Our target is a YdeI/OmpD-associated family protein from Actinomycetes. The site is a mostly helical surface with a short loop, and the binder is an antibody Fv.

Here is the target: MRGRHLLGLSNANRQAAGVAIGDEVEVEVELDTQPRVVVEPPDFARALDDDPVARAAYDGLAYSRKREHVRAIESAKSPDTRRRRIEKAIATLRD

And here is the starting design: VH: QVQLVQSGAEVKKPGASVKVSCKASGYTFTDDIMHWVRQAPGQGLEWMGYILPDTGNTNYHQNFKDRVTMTRDTSISTAYMELSRLRSDDTAVYYCARSSIGSGEDERSPPWGQGTTVTVSS VL: DIVMSQSPSSLSASVGDRVTITCKSSQSIEDDYDGIQALAWYQQKPGKSPKLLIYWGSNRASGVPDRFSGSGSGTDFTLTISSLQPEDFATYYCQQNHDDITFGQGTKLEIK

This is the structural model for those sequences.
Amino acid sequence: MRGRHLLGLSNANRQAAGVAIGDEVEVEVELDTQPRVVVEPPDFARALDDDPVARAAYDGLAYSRKREHVRAIESAKSPDTRRRRIEKAIATLRD
Amino acid sequence: QVQLVQSGAEVKKPGASVKVSCKASGYTFTDDIMHWVRQAPGQGLEWMGYILPDTGNTNYHQNFKDRVTMTRDTSISTAYMELSRLRSDDTAVYYCARSSIGSGEDERSPPWGQGTTVTVSS
Amino acid sequence: DIVMSQSPSSLSASVGDRVTITCKSSQSIEDDYDGIQALAWYQQKPGKSPKLLIYWGSNRASGVPDRFSGSGSGTDFTLTISSLQPEDFATYYCQQNHDDITFGQGTKLEIK
């Protein structure tokens, strides 16, 4: 049941590329019973590990906030933009 | 000090290949993107592509993708750009340049290599 | 490719003048995530590597004199030299790295 597990909290449904289901998005809550883990991109993980303050702050974030950081980093169109977004994430986390 | 030191000038005939090296020091080589840029005499700067030294992944500008190969050797912190099937209009100065916002070194003035002159003439 | 258009192509000026060079991108180079402008300015003298002056639209690189400033956002960017010095006669390039890198065609700044 894929179509309604996001109440406007994420762009994930728009990014389900290659799934051309013509159904409208319904207002419906579906629970994912699997453990919620955000996989850290290796470059972001290294930047976090190199900054203990930022690492601790990141580890304390809710799942949805972690996912937002990772999605912003992974959606970068160039590696220069990706590295800049990582730097800004670290700076924000140190704040 | 961050430095990028390139190999020396090359004179080539049309149809040959050239391989330019760029040795990095003063930072962690695998932390940054390495770009290659060339400049023909009297002309502007032309981006050729990049390599990610940590993975070896590359992205080439469409004008070069059939003729350029970018590689690196992480054990000696050196990037390479090879351009094959040289033409007279490949005569240029070739630069390596890093773009750094990575972990470790907070450098706002990313270095360019000194340039390598490649002359292609019959 | 994002096209970067510089104006003027060349400029004559005297020591002490205020100089303005513009750069226009074919689409926005503002980062939607953090609002940073993916725009840099370089100075190049004959026979030398380009030297970074300004990064992220308006940040002065280390060691660059105060007379150099960058401004603008989105598609319209400006490099200003507030009081031209003899060592400032060079060619200036804008560059974007929002996508694959592209450079402006350059602005040659000559002594009048």

Every structure and every effect on binding I describe is predicted by a model, and none is measured in a laboratory. Numbering runs sequentially along each chain, without an antibody scheme.

At the outset, heavy-chain Ile33, Tyr50 and Leu52 gather around target Pro79, while light-chain Asp31 forms salt bridges with target Arg84 and Arg85. We compare each variant with the best design so far, the incumbent.

For the heavy-chain I101L/G104R variant, the predicted strength of binding grows, and it becomes the incumbent. Ile101 rested against target Arg83 and Glu87, whereas leucine only grazes Arg84, and the new arginine sits near the like-charged target Arg83. Neither looks helpful. But heavy-chain Asp54, Ser103 and Glu107 gain polar contacts with target Arg46, Glu87 and Arg83 respectively, so the benefit may be indirect.

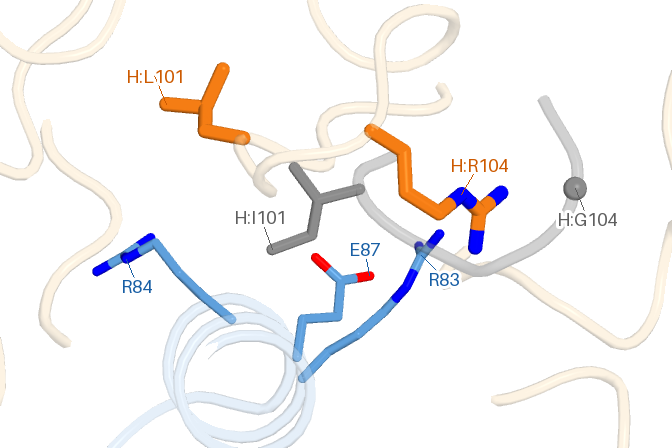
Heavy-chain I101L/G104R beside target Arg83, Arg84 and Glu87, with the old binder overlaid on the new pose, old side chains gray, new ones orange and target residues blue. These views use one predicted model apiece and draw its polar contacts as dashes; the description keeps to bonds found in a majority of the models.

Introduce heavy-chain S103Y with light-chain N97D/H98L and what you get is an improvement in predicted binding, so all three carry forward. The tyrosine keeps serine's backbone hydrogen bond to target Glu87 and lies against Arg84, Glu87 and Lys88, whose long side chains suit an aromatic ring. Both light-chain positions keep their backbone hydrogen bonds. The added packing is a plausible cause, though this variant doesn't isolate it.

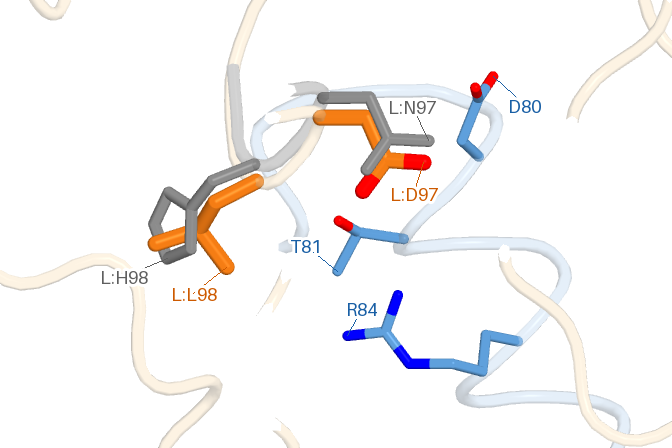
Light-chain N97D/H98L beside target Asp80, Thr81 and Arg84.

As a result of light-chain D97N, predicted affinity is gained, giving us a new incumbent. Either residue makes backbone hydrogen bonds to target Ser78 and Thr81 and touches Asp80. Restoring the neutral amide probably relieves repulsion between two carboxylates while preserving the fit.

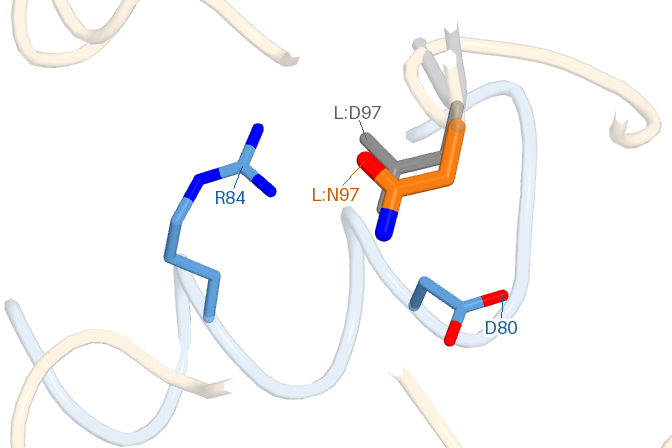
Light-chain D97N beside target Asp80 and Arg84.

Swap in heavy-chain L101H with light-chain Y33N and the design ends up a weaker binder in the model. Histidine brushes target Glu87, where leucine had no steady partner. The tyrosine spanned target Ala72, Arg85 and Lys88, but asparagine reaches only Arg85, and the pose shifts. Losing the ring may be the cost, although the mutations aren't separated.

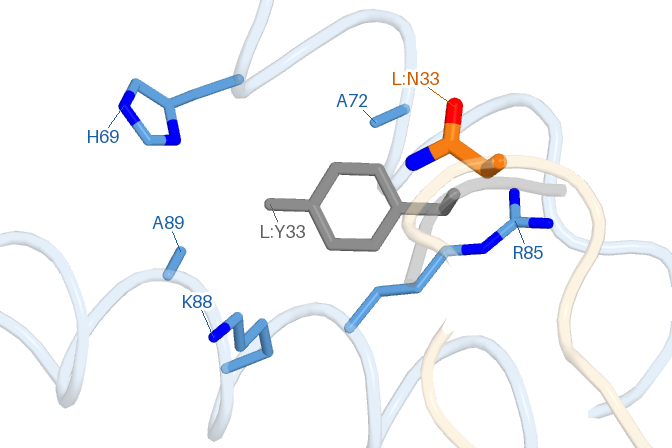
Light-chain Y33N beside target Ala72, Arg85 and Lys88.

For the heavy-chain I33T/Y103S/R104G variant, computed binding strength shrinks sharply. Threonine keeps isoleucine's contact with target Pro79 and adds a hydrogen bond to Arg83. Serine, however, gives up the tyrosine's broad packing, glycine makes no steady contact, and heavy-chain Asp32 loses its salt bridge to target Arg83. The new bond apparently cannot compensate.

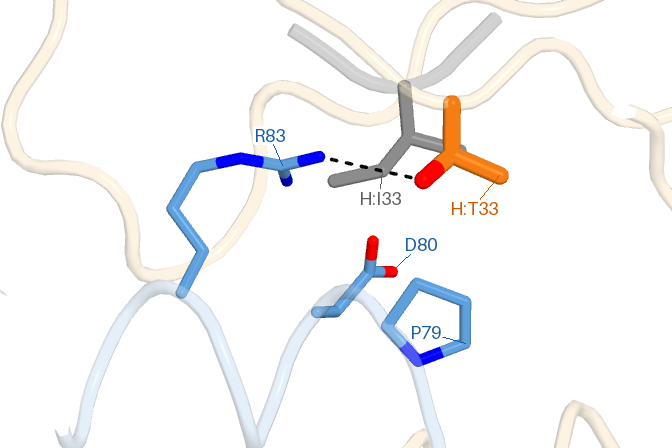
Heavy-chain I33T beside target Pro79, Asp80 and Arg83.

Introduce heavy-chain L101W/Y103E with light-chain D32E and you get a decline in predicted binding. None of the new side chains holds a steady contact. The tyrosine's packing disappears, as does the salt bridge from light-chain Asp32 to target Arg85. Either loss could matter, and notice that keeping a charge doesn't guarantee keeping its partner.

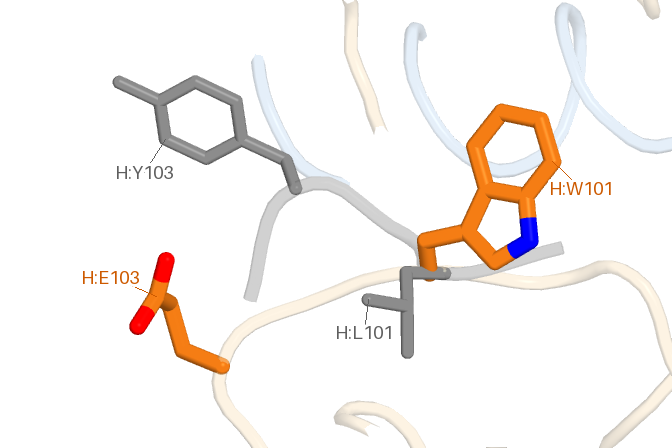
Heavy-chain L101W/Y103E, with the old binder overlaid on the new pose and no target residue near enough to draw.

As a result of light-chain D34Q, a great deal of predicted affinity is lost. Glutamine still touches target Lys88 and adds a hydrogen bond to Thr92, but forfeits aspartate's salt bridge to Arg84. Heavy-chain contacts rearrange too, with Tyr103 losing part of its hold. Negative charge probably suits this basic patch, though we can't pin everything on one bridge.

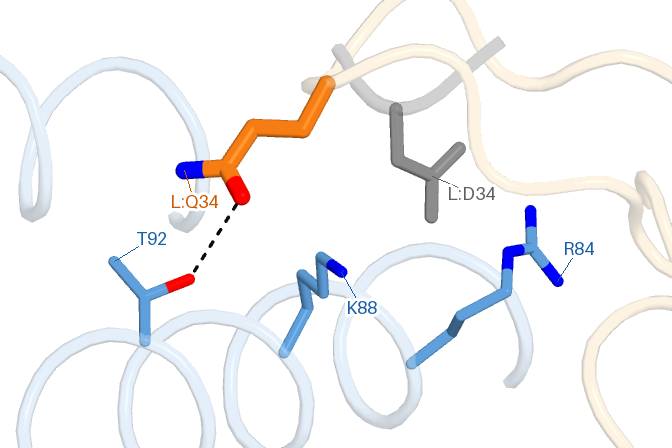
Light-chain D34Q beside target Arg84, Lys88 and Thr92.

Swap in light-chain D99N and the design is expected to bind much like the incumbent, which stays. Aspartate and asparagine both lean on target Lys77 without a salt bridge, suggesting that this aspartate's charge contributes little.

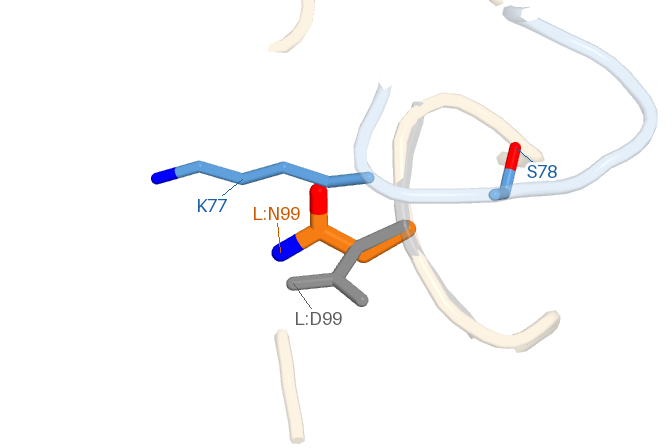
Light-chain D99N beside target Lys77 and Ser78.

For the variant with heavy-chain L52F and light-chain D99Q, modelled binding strength persists, and we keep the incumbent. Glutamine maintains the contact with target Lys77. Phenylalanine loses leucine's contact with target Pro79, while heavy-chain Asp31 and Asp32 gain contacts with target Arg83. Either the leucine's contact is dispensable or those gains offset it.

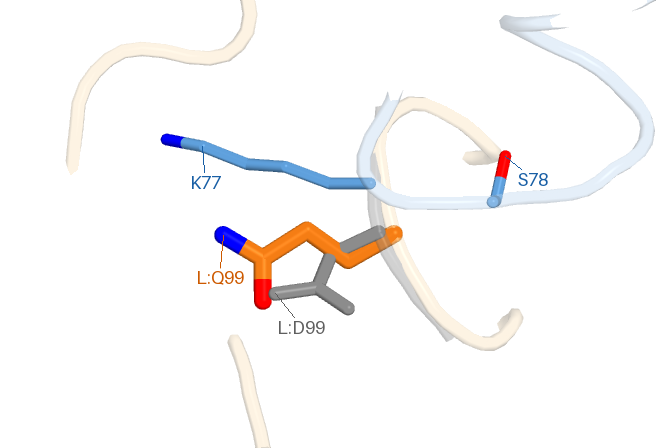
Light-chain D99Q beside target Lys77 and Ser78.

Introduce heavy-chain Y103S/R104G and what you get is a steep decline in predicted binding. Where tyrosine covered target Arg84, Glu87 and Lys88, serine and glycine merely skim Glu87. So this pair does heavy damage even with heavy-chain Ile33 intact.

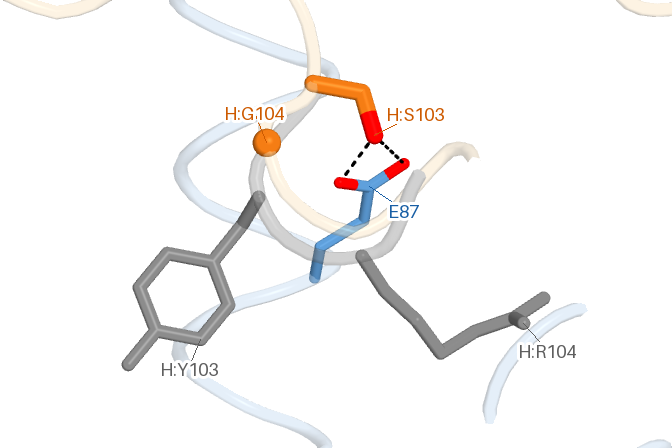
Heavy-chain Y103S/R104G beside target Glu87, with the old binder overlaid on the new pose.

As a result of light-chain W56F/D99G, predicted affinity is neither gained nor lost, and neither mutation is kept. Phenylalanine takes over tryptophan's contact with target Arg84, while glycine hardly reaches target Lys77. Light-chain Asp34 loses its bridge to target Arg84 as light-chain Asn97 gains a hydrogen bond there, so that particular bridge seems replaceable.

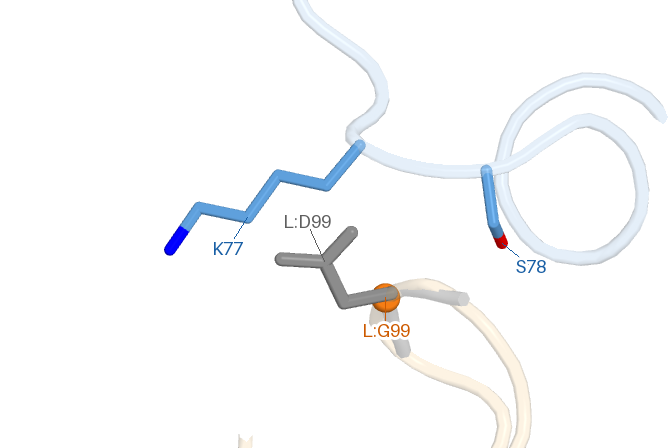
Light-chain D99G beside target Lys77 and Ser78.

Swap in heavy-chain T55G/R104G and we end up with a weaker predicted binder. The contacts don't explain it: threonine had no steady partner, arginine was merely near the like-charged target Arg94, and neither glycine engages. Perhaps the glycines make their loops too flexible.

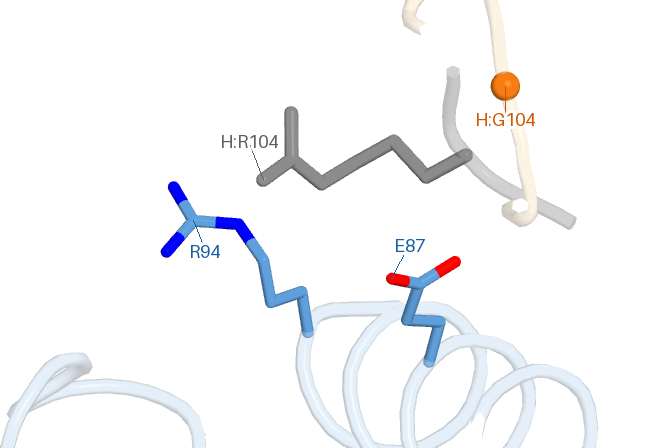
Heavy-chain R104G beside target Glu87 and Arg94.

For the heavy-chain L52R variant, predicted binding strength shrinks dramatically. Leucine sat against target Pro79, while arginine only brushes target Asp43. Since the phenylalanine variant lost that proline contact without a net penalty, the likelier problem is a long, positively charged side chain at a nonpolar spot.

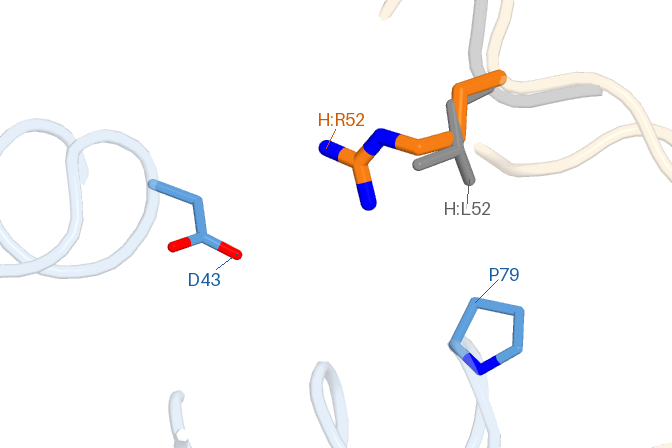
Heavy-chain L52R beside target Asp43 and Pro79.

Introduce light-chain D31S/Y33M/D34Y and you get a severe decline in computed binding. The original residues supplied salt bridges to target Arg84 and Arg85, plus packing against Ala72, Arg85 and Lys88. The model cannot place this variant reliably, so its contacts are unknown. Removing two acids from a basic patch is a reasonable suspect.

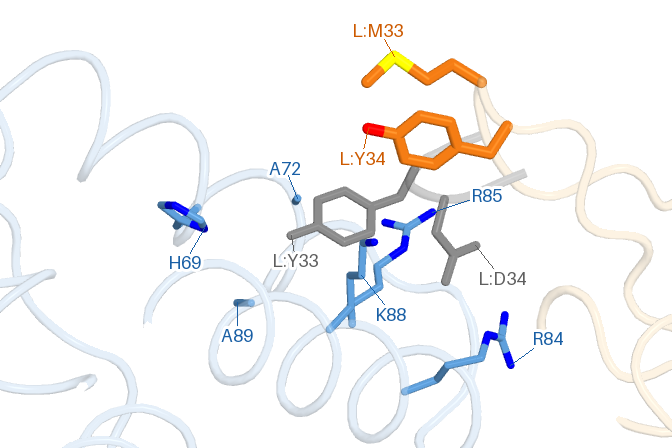
Light-chain Y33M/D34Y overlaid on the incumbent's pose, beside target Ala72, Arg84, Arg85 and Lys88.

As a result of heavy-chain Y103S alone, predicted affinity is lost. Serine scarcely reaches target Glu87, and the tyrosine's packing and backbone hydrogen bond are gone. This isolates the tyrosine's value. The drop is smaller than with Y103S/R104G, which suggests heavy-chain Arg104 contributes as well.

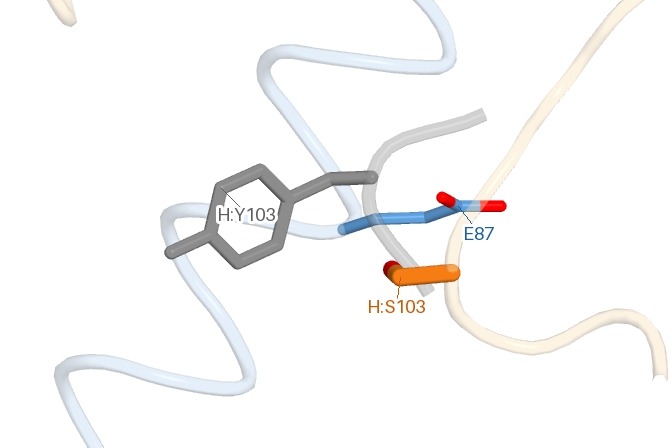
Heavy-chain Y103S beside target Glu87, with the old binder overlaid on the new pose.

Swap in heavy-chain I33V/Y103R/R104G and the design ends up a weaker binder by prediction. Valine preserves the contact with target Pro79, and glycine has no steady partner. The arginine at 103 only grazes target Ala47, Arg83 and Glu87, so length alone seems a poor substitute for the ring.

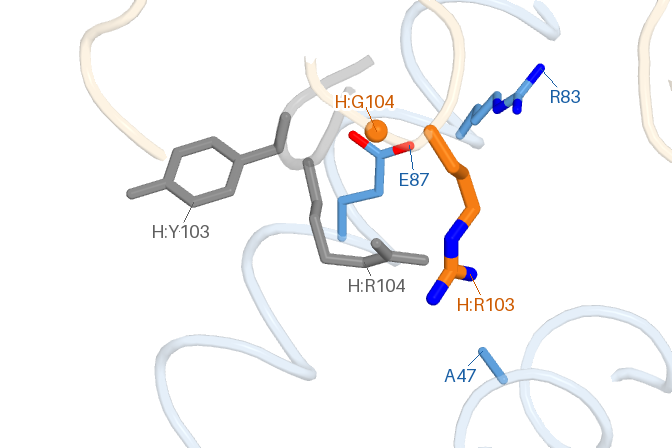
Heavy-chain Y103R/R104G beside target Ala47, Arg83 and Glu87, with the old binder overlaid on the new pose.

For the heavy-chain Y103N/R104G variant, modelled binding strength shrinks greatly. Neither new residue holds on to the target. Like serine, asparagine is presumably too small and polar to replace tyrosine across target Arg84, Glu87 and Lys88.

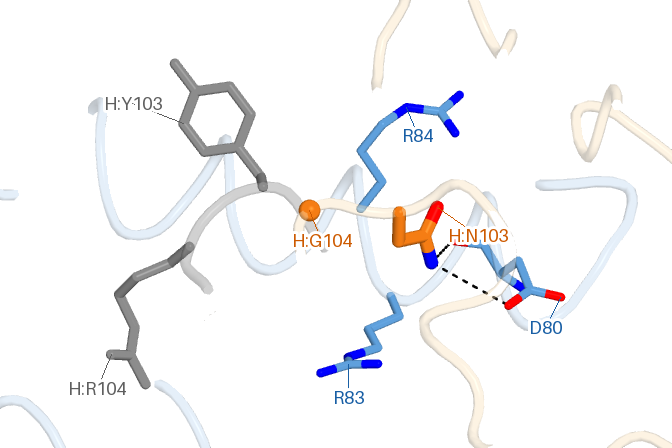
Heavy-chain Y103N/R104G beside target Asp80, Arg83 and Arg84, with the old binder overlaid on the new pose.

Introduce heavy-chain E107D with light-chain D99E and what you get is an improvement in predicted binding, so both are kept. Heavy-chain Glu107 had no steady contact in the incumbent, but aspartate bridges to target Arg83, despite lying near target Glu87. The longer light-chain Glu99 adds a salt bridge to its contact with target Lys77. Heavy-chain Arg104 now pairs with target Glu87, while light-chain Asp34 and Trp56 let go of target Arg84. Better charge pairing probably explains the gain, though neither mutation can claim it alone.

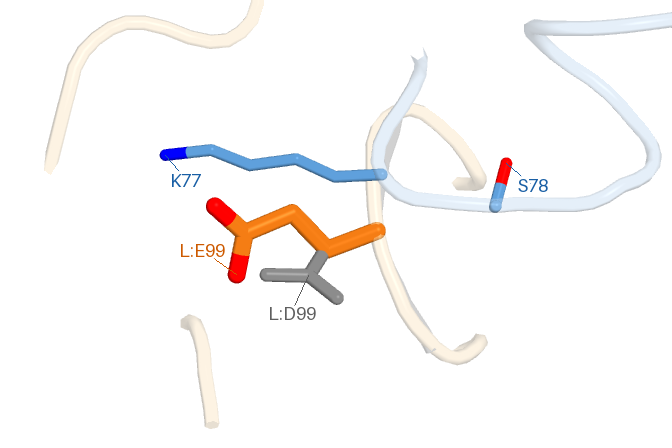
Light-chain D99E beside target Lys77 and Ser78.

That variant is the best overall, and it is predicted to bind far better than the start. It carries heavy-chain I101L/S103Y/G104R/E107D and light-chain H98L/D99E.

Here is its sequence: VH: QVQLVQSGAEVKKPGASVKVSCKASGYTFTDDIMHWVRQAPGQGLEWMGYILPDTGNTNYHQNFKDRVTMTRDTSISTAYMELSRLRSDDTAVYYCARSSLGYREDDRSPPWGQGTTVTVSS VL: DIVMSQSPSSLSASVGDRVTITCKSSQSIEDDYDGIQALAWYQQKPGKSPKLLIYWGSNRASGVPDRFSGSGSGTDFTLTISSLQPEDFATYYCQQNLEDITFGQGTKLEIK

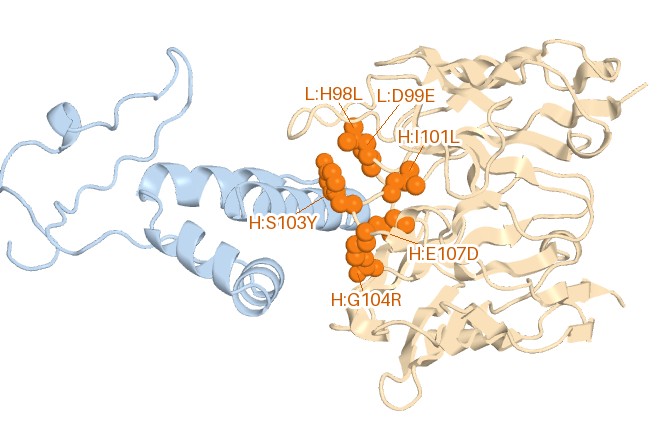
The whole final complex, with the target pale blue, the binder pale orange and side chains that differ from the start as orange spheres.

So what does this target want? The predictions favor acids facing its basic residues: light-chain Asp31, Asp32 and Asp34 around target Arg84, Arg85 and Lys88, heavy-chain Asp32 and Asp107 at target Arg83, and heavy-chain Asp54 at target Arg46. Light-chain position 99 is tolerant, though glutamate there can bridge to target Lys77.

They also favor tyrosine at heavy-chain 103, with arginine beside it at 104, and probably tyrosine at light-chain 33. Target Pro79 is best met by hydrophobic side chains at heavy-chain 33, 50 and 52, while light-chain 97 and 98 supply backbone hydrogen bonds to target Ser78 and Thr81.

They argue against an acid at light-chain 97 beside target Asp80, arginine at heavy-chain 52, neutralizing light-chain Asp34, and trading the heavy-chain tyrosine and arginine at 103 and 104 for small residues.